# Reading a nanobody interface one mutation at a time

The target is a YCII-related domain-containing protein from Actinomycetota.

Target sequence: MPQFAVLIYDKEIPFEEFPPEILAGHEAVEGKVDGAGAKIVTAYATQPSATARTVRGDKVSEGPFQSGKSQLTGVFVIEARDIDHAAEVAGFVPIMDGAVEVRPLLGEE

Starting nanobody, numbered sequentially along the chain: EVQLVESGGGLVQPGGSLTLSCAASGSVSDNSTLAWYRQAPGKKRELVAGIYLGDIKMYMDSVKGRFTISRDNAKNSVYLQMNSLRAEDTAVYYCTAFVEDEETEEVTQYWGQGTLVTVSS

The predicted pose of the binder on its target:
């Protein structure tokens, strides 16, 4: 099956403020992905966007590339039949106030 | 049907260390989402540390670098290593597990009874 990047853009709050339903959603996500006939290949969460460095040519600046209330907080790679299937599966990812973006990965060579 | 039992709490001086343990019984899987919460007198319960999506570990800001959450699936246990303890870490610490019912796909959060940690000179 082809692979897709699943990019989680969400509001950033202190971990101690996470609603229990977000933790419950993370518990449910792998089962929902498997049940839909897809597979999580790998998953990562990032540190807060304030820890980022943005590099442009020779210049390095502190913070994320784009400002805004929603920031990249996590990355999945999934296997799914096609982009429409991948988008359905991305809907299982719990978010508080943001969006999940799905893009096909370029061919592996 | 999941039971969680915390241990390892006690009295410790500032700067000291404790290891909290939580033994699980019942249907807690190797991939179950696990967390530690704490509640200090007069305050609401707050999330301290969690493990989810296999092995992603997260911590509240004030404990980063001092606390480490881990699990031992062979012993069906979760741990919280607490180093460099401070007076503000004084609280009852609760272990919790999120368990999905495979038939209904509903997730239930189970709680232990708590273990008291007191940091006092």
């Amino acid at each position: 099956m082809p692979q897709f990047a699943v990019l989680i853009y969400d509001k950033e709050i202190p971990f101690e403020e996470f609603p229990p339903e977000i933790l419950a959603g993370h518990e449910a996500v792998e089962g929902k992905v498997d049940g839909a006939g897809a597979k999580i290949v790998t998953a990562y969460a990032t540190q807060p966007s304030a820890t980022a460095r943005t590099v442009r040519g020779d210049k390095v600046s502190e913070g994320p590339f784009q400002s805004g209330k929603s920031q990249l907080t996590g990355v999945f790679v999934i296997e799914a039949r096609d982009i429409d299937h991948a988008a359905e599966v991305a809907g299982f990812v719990p978010i508080m106030d943001g969006a999940v973006e799905v893009r096909p990965l370029l061919g592996e060579e | 049907e999941v039971q969680l039992v915390e241990s390892g709490g006690g009295l410790v001086q500032p700067g000291g260390s404790l290891t909290l343990s939580c033994a699980a019984s019942g249907s807690v899987s190797d991939n179950s989402t696990l967390a530690w919460y704490r509640q200090a007198p007069g305050k609401k319960r707050e999330l301290v540390a969690g493990i989810y999506l296999g092995d992603i570990k997260m911590y509240m800001d004030s404990v980063k670098g001092r606390f480490t959450i881990s699990r031992d699936n062979a012993k069906n246990s979760v741990y919280l290593q607490m180093n460099s303890l401070r007076a503000e870490d004084t609280a009852v610490y609760y272990c919790t597990a999120f368990v999905e019912d495979e038939e209904t796909e509903e997730v239930t959060q189970y709680w232990g009874q708590g273990t008291l940690v007191t940091v006092s000179s």

Every structure and every effect on binding described here is a computational prediction, not a measurement.

## CDR1 and CDR3 beside target E27

The first mutant is T33P, in the nanobody's CDR1, and its predicted engagement of the target falls sharply. In the parent sequence, T33 rests against target E27 and hydrogen-bonds to it through both side chain and backbone. The mutant cannot be placed reliably on the target. Proline has neither a hydroxyl nor a backbone NH, so it probably cannot supply the same bonds.

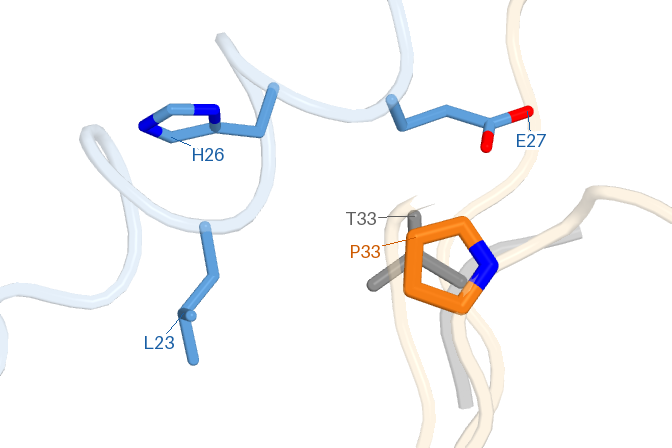
T33P beside target L23, H26 and E27, with the old side chain in gray, the new one in orange and target residues in blue. The close-ups each come from a single predicted structure, whose polar contacts are dashed; a bond that most other predictions lack is treated as absent in the text.

V107W, in CDR3, is predicted to weaken binding greatly. The valine lies against A24, E27 and A28 on a target helix, while the mutant has no dependable binding pose. Alanines let a partner come close to a helix, which may leave too little room for tryptophan.

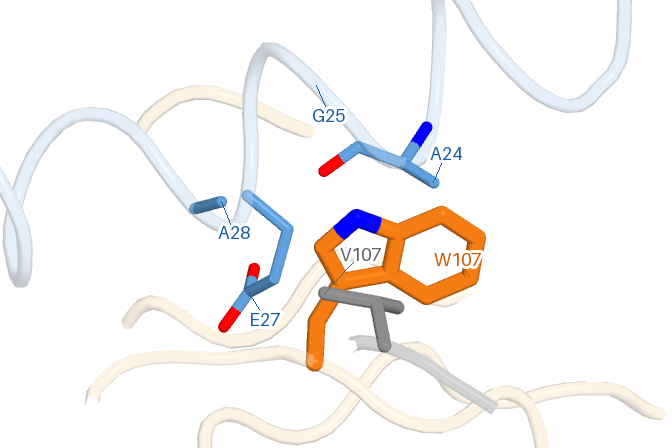
V107W with target A24, G25, E27 and A28.

## CDR2 across the target's helices and strands

For Y52H, the binding outlook is likely negative. The parent's tyrosine sits against target H26, and with histidine the model of the complex becomes uncertain. A smaller, more polar ring plausibly offers less of the hydrophobic surface this spot prefers.

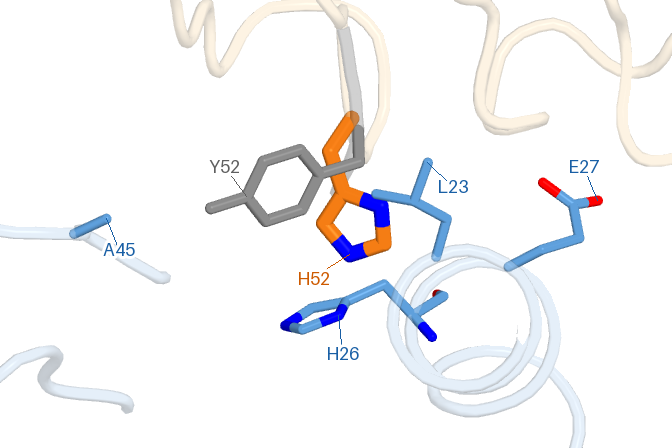
Y52H laid onto the parent's pose, with target L23, H26, E27 and A45.

With M58L, predicted affinity is far worse. M58 touches the ring of target F15, but the mutant yields no trustworthy pose for comparison. Both side chains are hydrophobic, so shape may be the issue: flexible, unbranched methionine can follow a ring in ways leucine cannot.

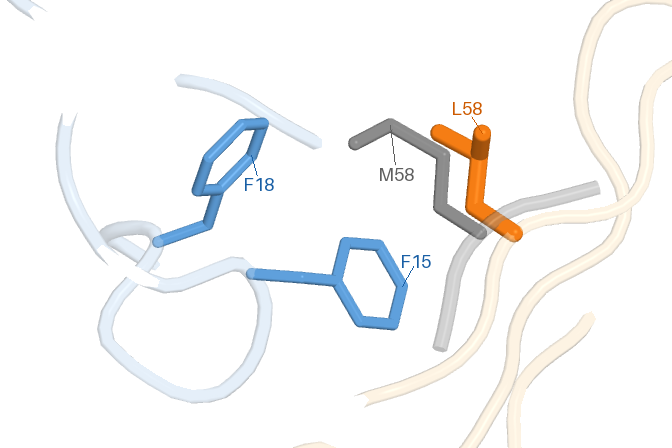
M58L next to target F15 and F18.

The G54R mutant is predicted to engage the target more strongly. Glycine makes no consistent contact here, whereas arginine forms a salt bridge with target E30 and a hydrogen bond to the backbone of target I40. Its long, positively charged side chain appears well suited to reaching both an acidic helix residue and a nearby strand. G54R joins the parent sequence.

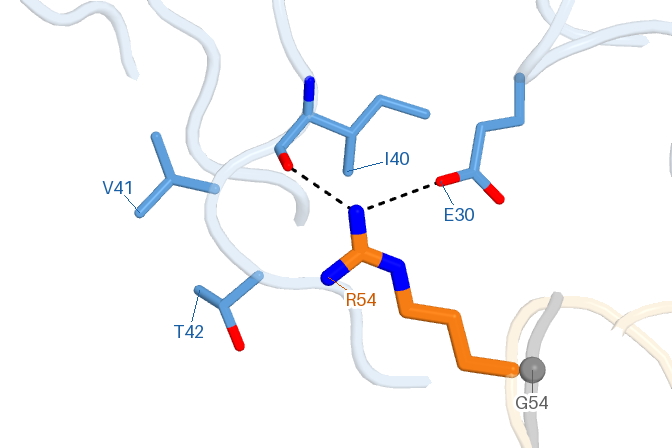
G54R among target E30, I40, V41 and T42.

L53I is expected to weaken binding severely. In the current parent, leucine nestles against target H26 and F76. Isoleucine gives up both and touches target E30 instead. The two residues are isomers, so moving the branch toward the backbone seems enough to spoil the fit against those rings.

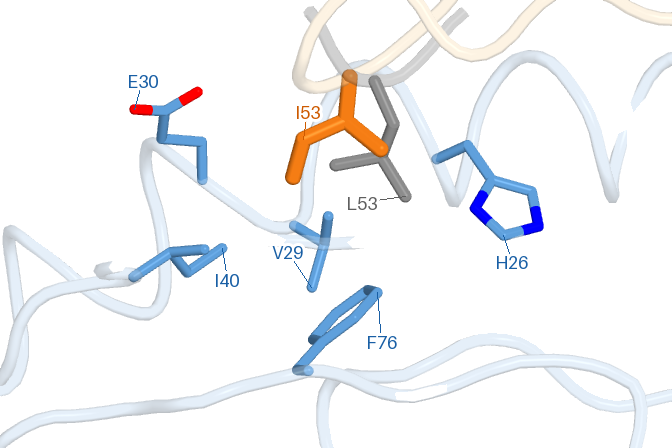
L53I with target H26, V29, E30, I40 and F76.

The predicted outlook for I56S is strongly negative. Isoleucine covers Y44 and A45 on a target strand, and the serine mutant finds no convincing position on the target. A short, polar side chain probably leaves this largely hydrophobic patch uncovered.

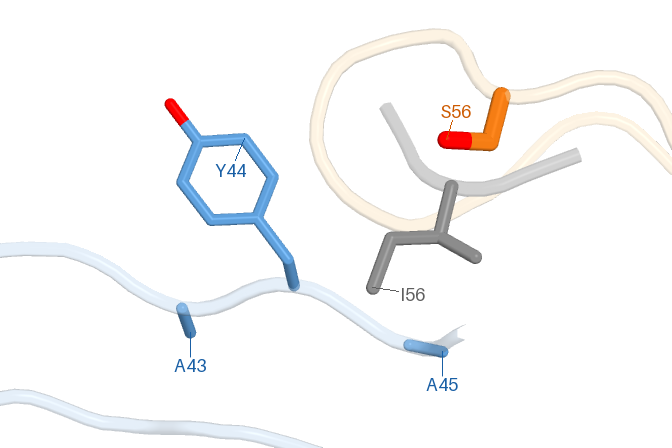
I56S beside target A43, Y44 and A45.

## Around target L23 and E27

Next is F98H, in CDR3, and modelled affinity drops steeply. Phenylalanine lies across target L23, A24 and E27, while the mutant's placement is too uncertain to read contacts from. Histidine keeps a flat ring but is smaller and more polar, which probably suits the leucine and alanine poorly.

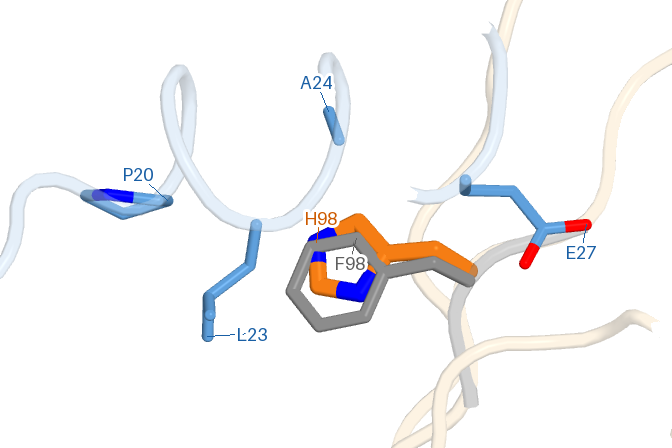
F98H laid onto the parent's pose, with target P20, L23, A24 and E27.

With F98W, predicted engagement wanes, though less drastically. Tryptophan touches the same target residues as phenylalanine, L23, A24 and E27, so the contacts alone do not explain the loss. The larger ring may preserve hydrophobic cover while fitting less comfortably.

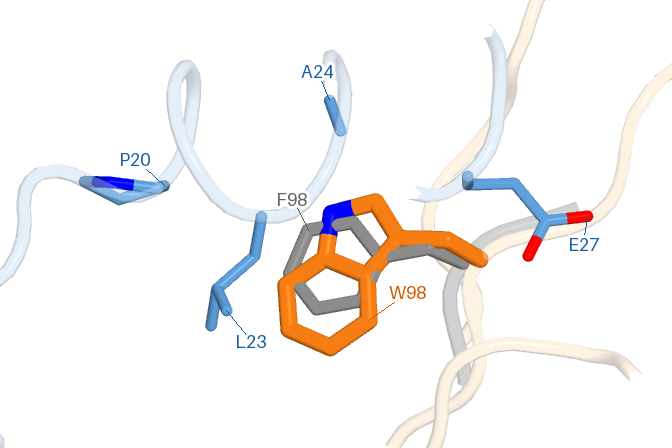
F98W with target P20, L23, A24 and E27.

Back in CDR1, T33Q greatly weakens computed binding. Glutamine retains the packing and the backbone hydrogen bond with target E27, and it also reaches target L23, touching it and bonding to its backbone. However, threonine's side-chain bond to E27 disappears, and binder L53 loses contact with target H26. Together with T33P, this suggests that a compact hydroxyl-bearing residue matters more here than extra reach.

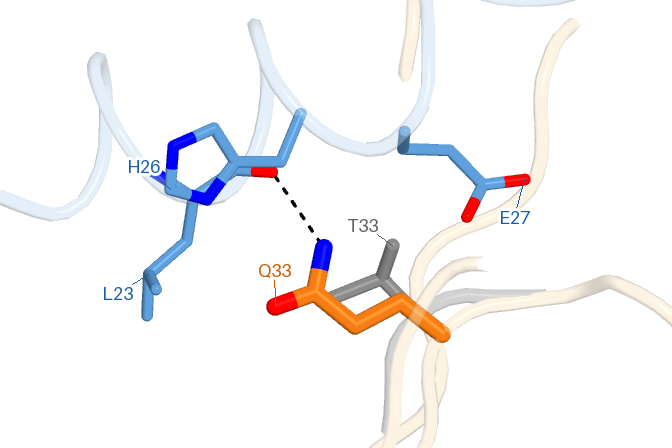
T33Q near target L23, H26 and E27.

## The basic residues of CDR2

For R54N, the binding forecast is unfavorable. Arginine's salt bridge to target E30 and its bond to the I40 backbone give way to hydrogen bonds with target T42 and the A43 backbone. Meanwhile, binder Y52 gains contact with target F15, and binder L53 loses target H26. The neutral bonds apparently do not make up for the charge pair, so arginine stays.

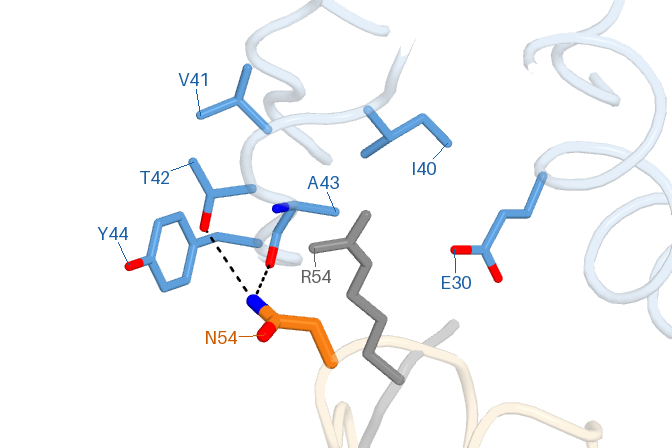
R54N with target E30 and the stretch from I40 to Y44.

With K57R, predicted affinity stays about the same. Neither side chain contacts the target consistently, and both carry a positive charge, so there is little for the interface to respond to. The parent sequence keeps its lysine.

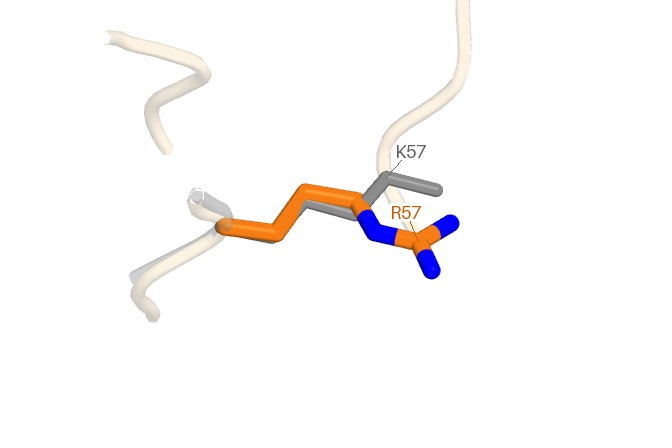
K57R, with no target residue near enough to be drawn.

## CDR3 along the target helix

The F98Q mutant's modelled engagement is far weaker. Like phenylalanine, glutamine touches target L23, A24 and E27, but the surrounding contacts shift. Binder Y37 gains a hydrogen bond to the backbone of target F18 and leans on target P20 and L23. At the same time, binder T33 stops packing against target E27, and binder Y52 and L53 both lose target H26. Across the substitutions at position 98, the two polar residues fare worse than tryptophan, pointing to a preference for a hydrophobic ring of phenylalanine's size.

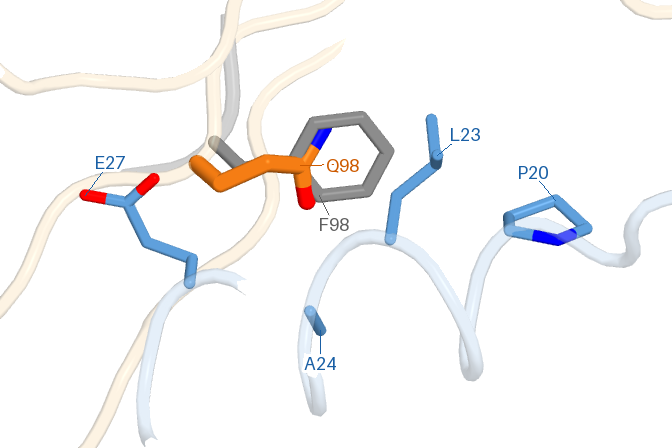
F98Q beside target P20, L23, A24 and E27.

E100Y is predicted to improve binding. Glutamate only grazes target E27, A28 and G31. Tyrosine settles against all three, extends to target K32 and gains a backbone hydrogen bond to E27. Alanine and glycine leave a shallow surface on a helix that plausibly suits a broad ring, and removing a negative charge near E27 may also help. The parent sequence now carries G54R+E100Y.

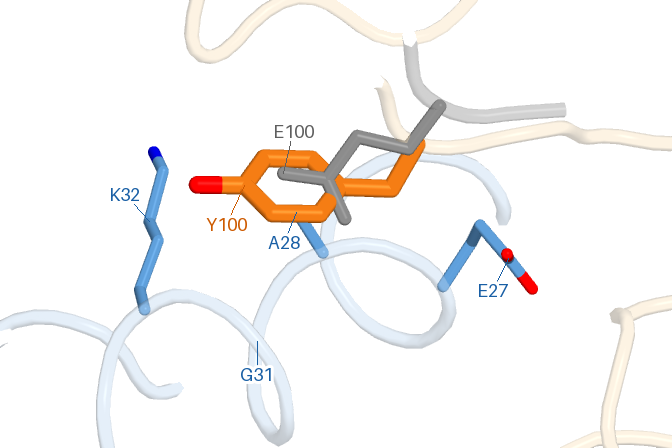
E100Y with target E27, A28, G31 and K32.

## CDR2 near target F15

For Y59L, the computed binding outlook is much poorer. The tyrosine only brushes target F15, yet the leucine mutant cannot be positioned with confidence. So slight a contact does not account for the result. Y59 may instead support the nanobody's own structure around CDR2.

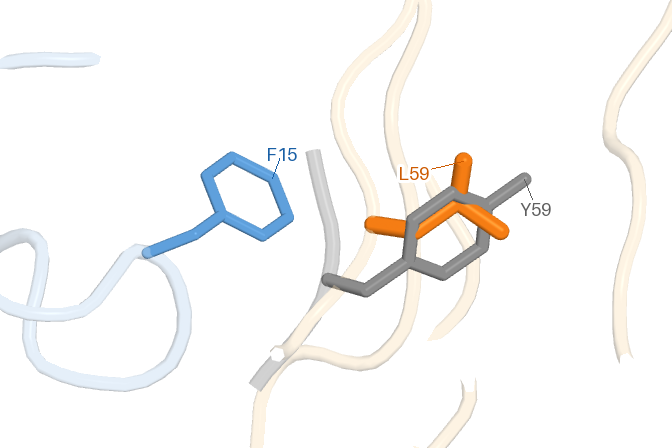
Y59L near target F15.

With Y52L, predicted affinity improves. Where tyrosine rests on target H26 alone, leucine contacts target F15, L23 and H26. Binder L53 also gains contacts with target V29 and E30, and binder T33 adds a hydrogen bond to the backbone of target E27. Since histidine fares worse than tyrosine, smaller size alone is an unlikely explanation. A side chain that is both compact and nonpolar probably lets this region seat better, and Y52L is kept.

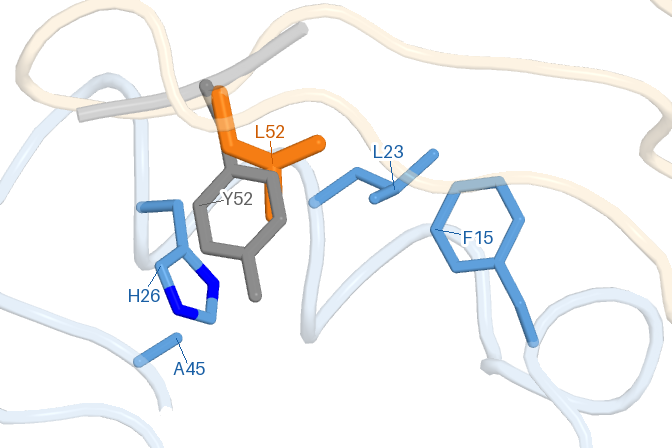
Y52L among target F15, L23, H26 and A45.

## The interface as a whole

The best design in the series is Y52L+G54R+E100Y. It is predicted to bind far better than the starting nanobody, and its interface is modelled with confidence.

Final sequence: EVQLVESGGGLVQPGGSLTLSCAASGSVSDNSTLAWYRQAPGKKRELVAGILLRDIKMYMDSVKGRFTISRDNAKNSVYLQMNSLRAEDTAVYYCTAFVYDEETEEVTQYWGQGTLVTVSS

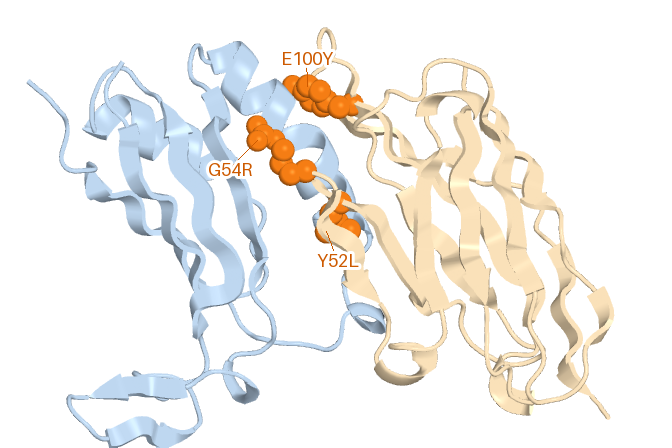
The whole final complex, with the target in pale blue, the binder in pale orange and the side chains of Y52L+G54R+E100Y as orange spheres.

The predictions favor a binder that covers the target's helical surface from L23 to K32 with well-fitted, mostly hydrophobic side chains. In CDR3, that means phenylalanine at 98, tyrosine at 100 and a small valine at 107. In CDR2, it means leucine at 52 against target F15, L23 and H26, leucine at 53 reaching target F76, isoleucine at 56 over target Y44 and A45, and methionine at 58 against target F15 and F18.

Two polar anchors complete the favored pattern: binder T33 hydrogen-bonding to target E27, and binder R54 pairing with target E30 while bonding to the backbone of target I40 and V41. The binder's framework residues L47, M60 and D61 also meet the target around E16, where D61 brings a like charge close, but their preferences are untested.

The predictions argue against proline or glutamine at binder position 33, extra bulk at 98 or 107, more polar replacements at 52, 56 or 98, and trading the charge at 54 for asparagine. They also favor keeping Y59, despite its slight contact, and treating conservative swaps such as L53I and M58L with caution, because this target appears to select for side-chain shape as well as hydrophobicity.